Interviewer: The target is a bacterial large polyvalent protein associated domain-containing protein.

Target sequence: MEVKLTYKGMDSWSRPVYEDENGTLWKDVDPRKHREPDLCTSVYNAFDGEPDTNMKYMNKYEYAELVFIPERVTW

Starting nanobody, numbered sequentially like the target: QLQLVESGGGLVQAGGSLRLSCTASGSPDVIGWFRQGPGKEREFVAYIYVDDGSTYYADSVKGRFTISRDNAKNTLYLQMNSLKSEDTAVYYCAAERRLPPKSKEVWGKGTRVTVSS

Structure prediction before any mutation:
């Protein structure tokens, strides 16, 4: 399946935040160049929420292809 | 479990230098500094990634501040040079600890830095 992630800005920790098609916010907790995206949900689905559950531990996303719109934001 | 204790804040003249310390009681994955000036929102200052030592700085402090870590002492430092009045803030040590399947943020209580003209 394909997960479309629309960039919404940086949170107060300078983590890129994306919104998927269902309105779920995902923050990249490792935005270093040459690192794979490391996406977590956000507590209470809040833009500046604490990182919560990592996508890689969620069965729903096991074979997901990520599409960053317009592009993945890195440091 | 993970606790952060800052020290080193104080009063310093503009153009001066000050070094902040943060002692961690455990092993964070990412550790860094934030600050909150009077009447302002808290802002990012600098990070260090523990795994490879990569650093990242806010534009406002690049070239003046240096973040470093003493792995043996589990202590984070922020060397602040060429201080300006706009650097006046409470400085917070903060860390992210990755505890699969989740992550946790940890915050220190802060240390006050006042830069006088």
């Amino acid at each position: 399946m394909e997960v479309k992630l629309t960039y919404k800005g940086m949170d107060s920790w300078s983590r890129p935040v994306y919104e998927d098609e269902n309105g779920t916010l995902w923050k990249d907790v490792d935005p270093r160049k040459h690192r794979e995206p490391d996406l977590c949900t956000s507590v209470y689905n809040a833009f500046d929420g604490e990182p919560d559950t990592n996508m890689k531990y969620m069965n729903k996303y096991e074979y997901a292809e990520l599409v960053f719109i317009p592009e993945r934001v890195t440091w | 479990q993970l606790q952060l204790v800052e020290s080193g804040g104080g009063l310093v003249q503009a153009g001066g230098s000050l070094r902040l310390s943060c002692t961690a009681s455990g092993s964070p994955d990412v550790i860094g500094w934030f600050r909150q000036g009077p009447g302002k929102e808290r802002e990012f200052v600098a990070y260090i990634y523990v795994d490879d030592g990569s650093t990242y700085y806010a534009d406002s402090v690049k070239g003046r501040f240096t973040i470093s870590r003493d792995n043996a002492k589990n202590t984070l430092y922020l060397q602040m040079n060429s201080l300006k009045s706009e650097d006046t803030a409470v400085y917070y040590c903060a860390a992210e600890r990755r505890l699969p399947p989740k992550s946790k943020e940890v915050w220190g209580k802060g240390t006050r830095v006042t830069v006088s003209s």

All structures and binding changes here are computed predictions, not measurements.

The first design changes binder Y to V at position 47, Y to G at position 49 and K to Y at position 102. What happens?

Designer: Both original tyrosines touch target W75, Y47 also contacts target W13, and K102 salt-bridges target D52. Predicted binding is weaker, with no reliable placement of the binder. Lost aromatic packing may contribute.

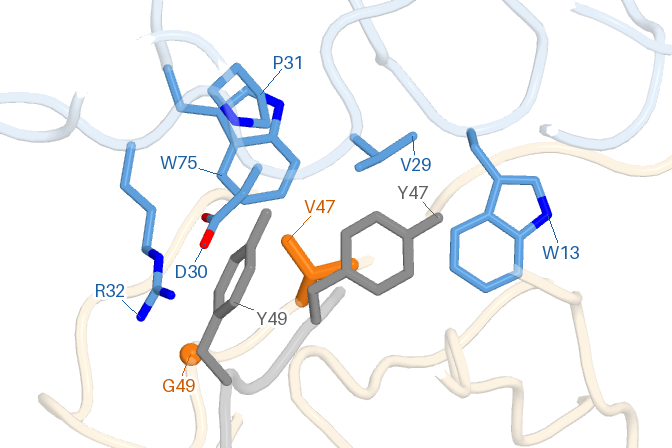
Y to G at position 49 and Y to V at position 47 near target W13, R32 and W75, with old side chains gray, new ones orange and target residues blue. These views use one predicted model apiece and draw its polar contacts as dashes; the description keeps to bonds found in a majority of the models.

Interviewer: What about S to D at position 54, S to V at position 103 and E to Y at position 105?

Designer: Binder S54 grazes target R32, S103 shares a backbone hydrogen bond with target D52, and E105 salt-bridges target R15. The combination is computed to be unfavorable. Its geometry is too uncertain to explain why.

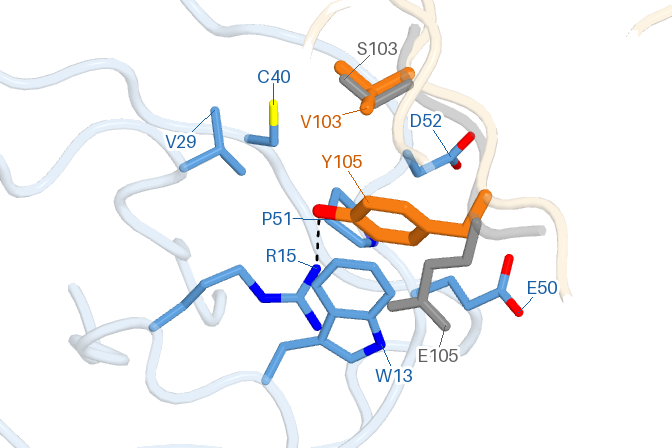
E to Y at position 105 and S to V at position 103 near target R15, P51 and D52.

Interviewer: And K to R at position 102 with E to Y at position 105?

Designer: The original residues pair with target D52 and R15, respectively. The modelled interaction gets stronger, making this the baseline. Binder R102 keeps its salt bridge, Y105 lies against target W13, E50 and P51, and binder E96 takes over the pairing with target R15. That may compensate for the removed acid, but neither replacement is isolated.

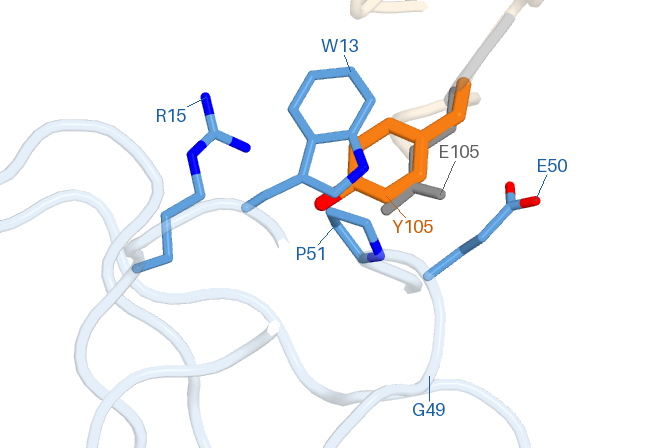
E to Y at position 105 near target W13, R15 and P51.

Interviewer: How about Y to L at position 49 and S to Y at position 103?

Designer: Binder Y49 hydrogen-bonds to target R15 and the V29 backbone, while S103 rests against target P51. Predicted binding is much weaker, and no dependable arrangement emerges. Leucine cannot supply tyrosine's side-chain hydrogen bonds, which may matter.

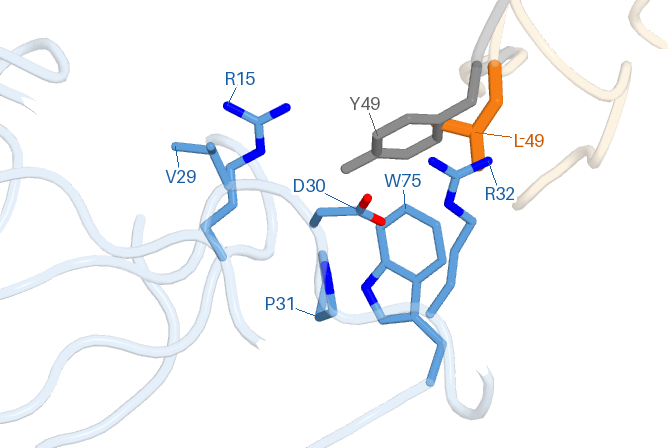
Y to L at position 49, overlaid on the earlier pose, near target R15, V29 and W75.

Interviewer: What does S to Y at position 54 do alone?

Designer: The serine only brushes target R32. The replacement is predicted to be deleterious, although the tyrosine reaches target R32 and W75. The contacts don't explain this.

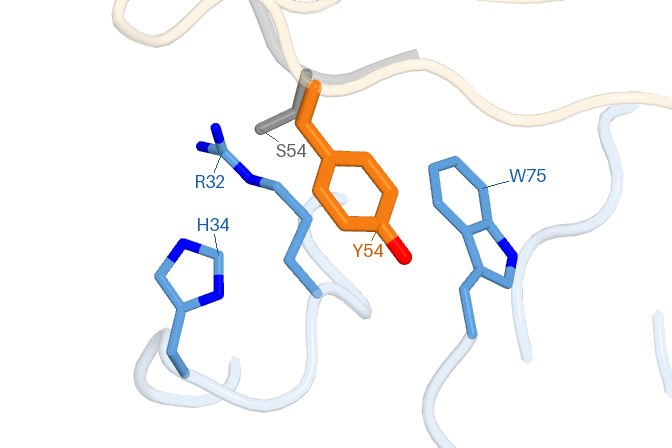
S to Y at position 54 near target R32 and W75.

Interviewer: And S to V at position 103 alone?

Designer: The serine sits against target P51. The modelled interaction gets much weaker, leaving the binder's position unresolved. Branched valine may fit poorly in this baseline's surroundings.

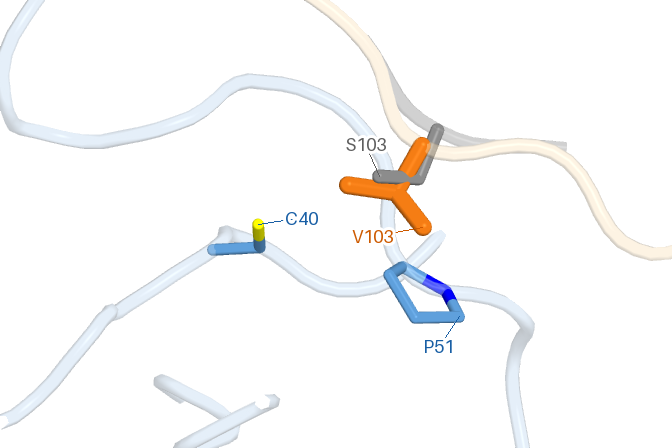
S to V at position 103 near target C40 and P51.

Interviewer: What about V to S at position 30, S to Y at position 54 and Y to D at position 105?

Designer: Binder V30 and S54 skim target R15 and R32, respectively, and Y105 touches target W13, E50 and P51. Predicted binding is much stronger, and all three replacements enter the baseline. Binder D105 salt-bridges target R15, Y54 hydrogen-bonds to the backbone of target W75, and S30 makes no lasting contact. The charge pairing plausibly helps, though its share is unknown.

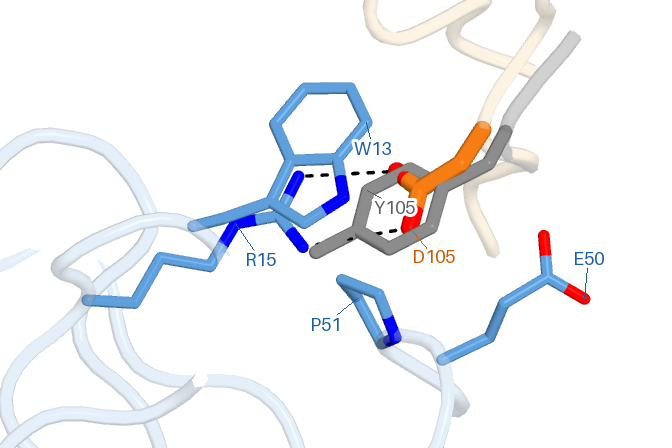
Y to D at position 105 near target W13, R15 and E50.

Interviewer: How about Y to L at position 56, P to G at position 100 and R to Y at position 102?

Designer: The old residues contact target W75, Y57 and D52, in that order. This design is computed to be highly unfavorable. Leucine still meets target W75, but glycine scarcely reaches target Y57, and tyrosine trades a salt bridge for contact with target T53. Losing both loop rigidity and charge pairing could be responsible.

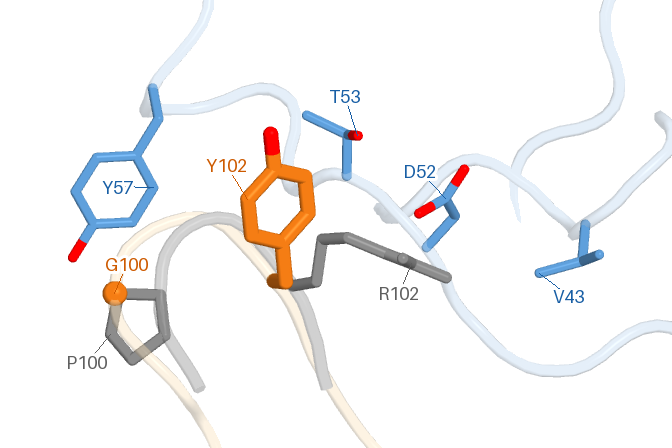
R to Y at position 102 and P to G at position 100 near target D52, T53 and Y57.

Interviewer: And Y to W at position 49, D to W at position 52 and K to Y at position 104?

Designer: Binder Y49 hydrogen-bonds to the backbone of target V29, binder D52 engages target R32 and H34, and K104 grazes target E50. These replacements are predicted to be very damaging, with no trustworthy pose. The tryptophans may crowd this basic patch while depriving it of an acidic partner.

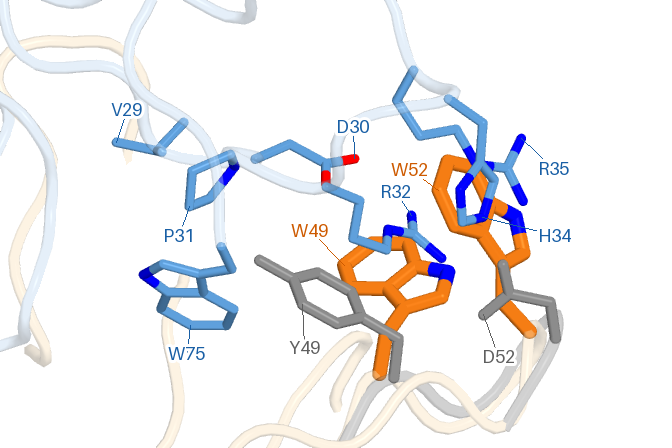
Y to W at position 49 and D to W at position 52, overlaid on the earlier pose, near target V29, R32 and H34.

Interviewer: What does S to V at position 103 do on this baseline?

Designer: Here the serine lightly touches target P51 and D52. The replacement is predicted to be neutral and is not kept. Valine contacts target C40 and shares a backbone hydrogen bond with target D52. Perhaps it fits now because nearby binder position 105 is smaller.

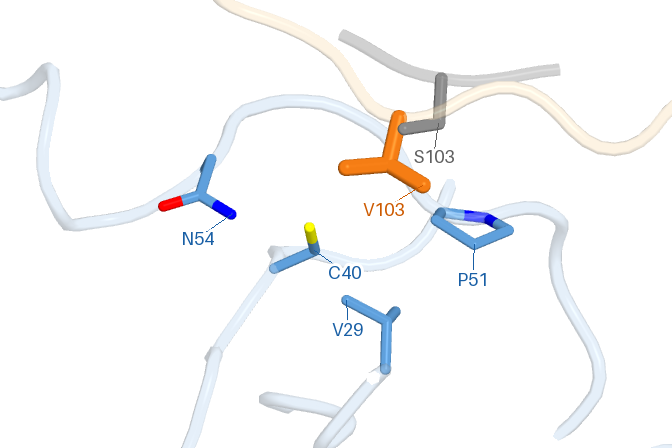
S to V at position 103 near target C40, P51 and N54.

Interviewer: What about Y to Q at position 49, P to I at position 101 and D to Y at position 105?

Designer: Binder Y49 lies against target D30, R32 and W75, P101 contacts target N54 and Y57, and D105 pairs with target R15. The modelled interaction gets far weaker. The new contacts are uncertain, but lost ring packing and charge could both contribute.

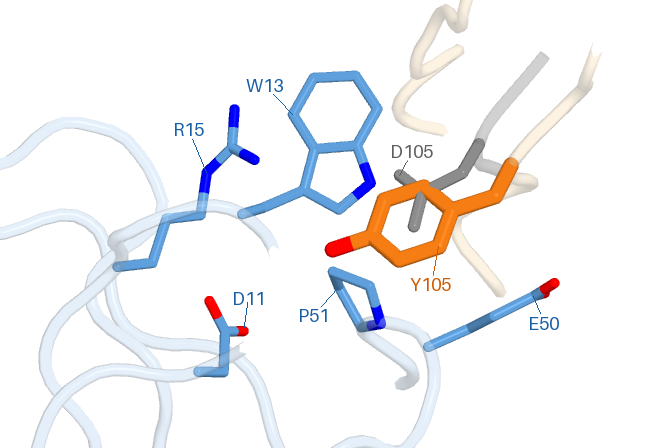
D to Y at position 105 near target W13, R15 and E50.

Interviewer: And Y to L at position 47, P to R at position 100 and R to H at position 102?

Designer: Binder Y47 touches target W13 and W75, P100 meets target Y57, and R102 salt-bridges target D52. Predicted binding is weaker. Those packing partners remain, but histidine hydrogen-bonds to target D52 and T53 without a salt bridge. Being mostly uncharged, it may suit that acid less well.

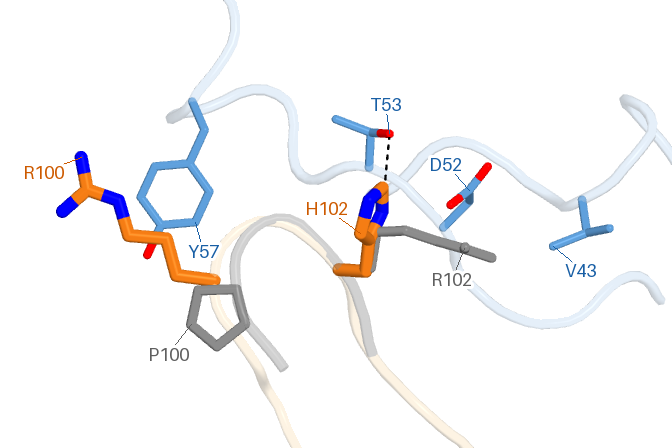
R to H at position 102 and P to R at position 100 near target D52, T53 and Y57.

Interviewer: How does D to N at position 105 fare?

Designer: The aspartate pairs with target R15 but sits near acidic target E50. Asparagine is predicted to be tolerated, with essentially no change, so the baseline stays. It hydrogen-bonds to target R15, and relief from repulsion may offset the lost salt bridge.

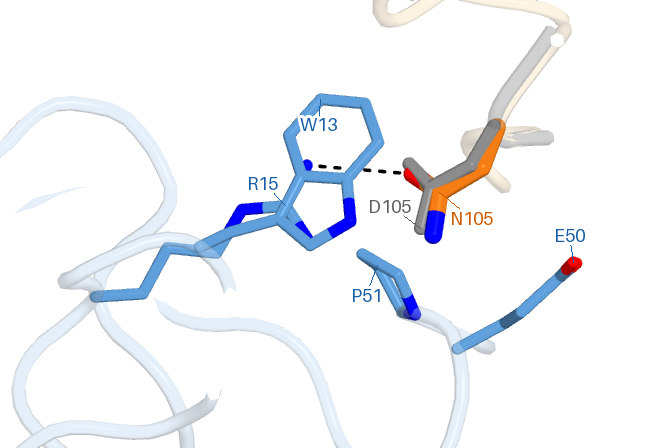
D to N at position 105 near target R15 and E50.

Interviewer: What about Y to K at position 49, P to D at position 101 and D to K at position 105?

Designer: The old residues' partners include target R32, Y57 and R15, respectively. The design is predicted to be strongly deleterious, and the binder cannot be placed reliably. The lysines may repel those target arginines.

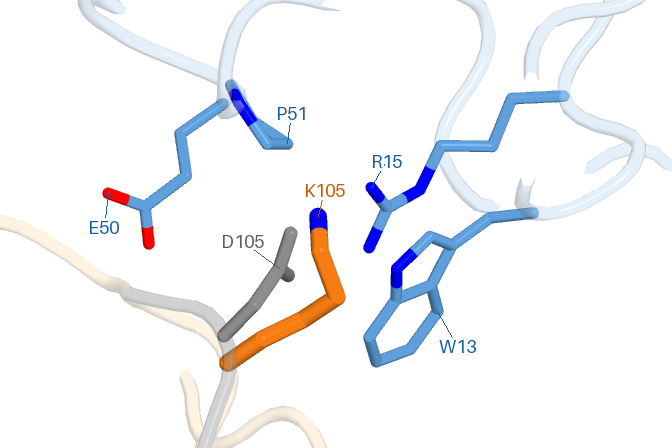
D to K at position 105, overlaid on the earlier pose, near target R15 and E50.

Interviewer: And E to L at position 96?

Designer: The glutamate rests against target V29. This replacement is predicted to be beneficial and joins the baseline. Leucine touches both target V29 and P51, so a nonpolar side chain probably suits this hydrophobic spot better than a charged one.

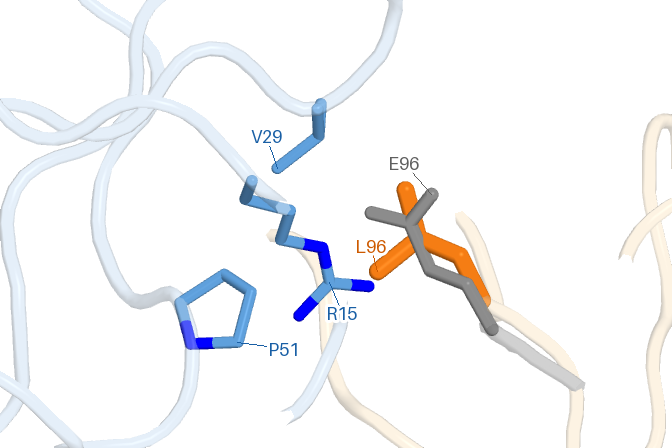
E to L at position 96 near target V29 and P51.

Interviewer: What does D to Y at position 105 do alone?

Designer: The aspartate contacts target W13 and P51 and salt-bridges target R15. Predicted binding is much weaker. Tyrosine keeps the packing and hydrogen-bonds to that arginine, but binder D52 and Y54 lose hydrogen bonds to target H34 and W75. Since uncharged asparagine is tolerated earlier, bulk may be the problem. It likely depends on context, because an earlier improved design contains this tyrosine.

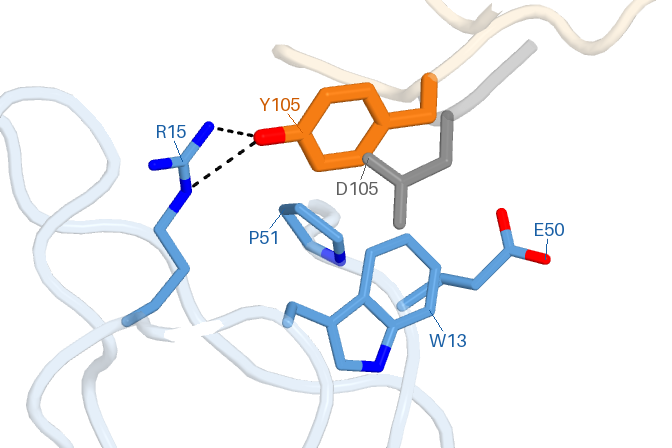
D to Y at position 105 near target W13, R15 and P51.

Interviewer: How about D to Q at position 51 and R to T at position 102?

Designer: Binder D51 salt-bridges target R32 and R35, and R102 pairs with target D52. The combination is computed to be very unfavorable, yielding no credible arrangement. Removing complementary charges at separate patches is a likely cause.

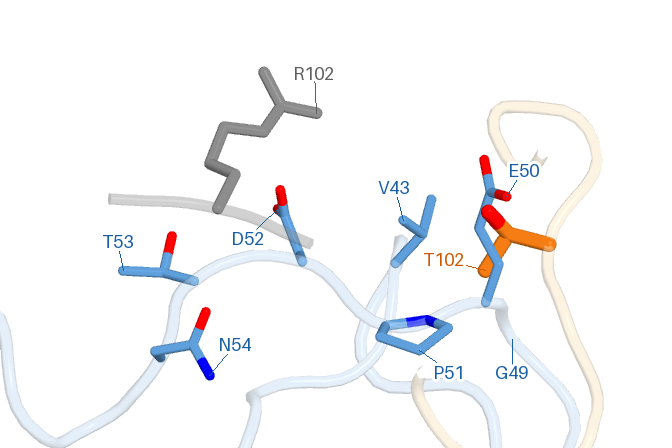
R to T at position 102, overlaid on the earlier pose, near target D52 and T53.

Interviewer: Which design is best overall?

Designer: The one carrying binder S30, Y54, L96, R102 and D105, whose predicted binding is much stronger than the starting nanobody's.

Its sequence: QLQLVESGGGLVQAGGSLRLSCTASGSPDSIGWFRQGPGKEREFVAYIYVDDGYTYYADSVKGRFTISRDNAKNTLYLQMNSLKSEDTAVYYCAALRRLPPRSKDVWGKGTRVTVSS

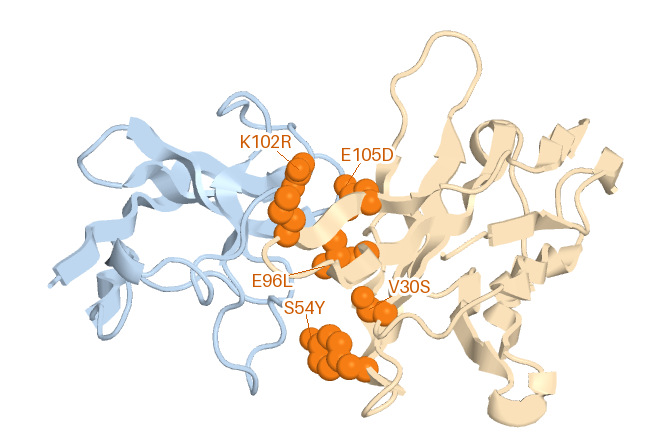
The final complex, with the target pale blue, the binder pale orange and side chains that differ from the start as orange spheres.

Interviewer: What does this target want from a binder?

Designer: The predictions favor aromatic packing around the target's tryptophans: binder F34, F44, Y47 and W107 against target W13, and binder Y47, Y49, Y54 and Y56 against target W75, although Y54 is unfavorable when introduced alone. They also favor acids at binder positions 51 and 52 facing the basic patch around target R32, and a positive residue at 102 facing target D52. Binder prolines 100 and 101 cover target Y57. Most of this rests on contacts and combined replacements.

Single replacements give firmer guidance: the predictions favor leucine at binder position 96 and compact, polar aspartate or asparagine at 105, while serine is safer than valine at 103. They argue against tyrosine at 105 in the final setting, and against combinations that remove binder Y49, those prolines or the complementary charges at 51, 52 and 102.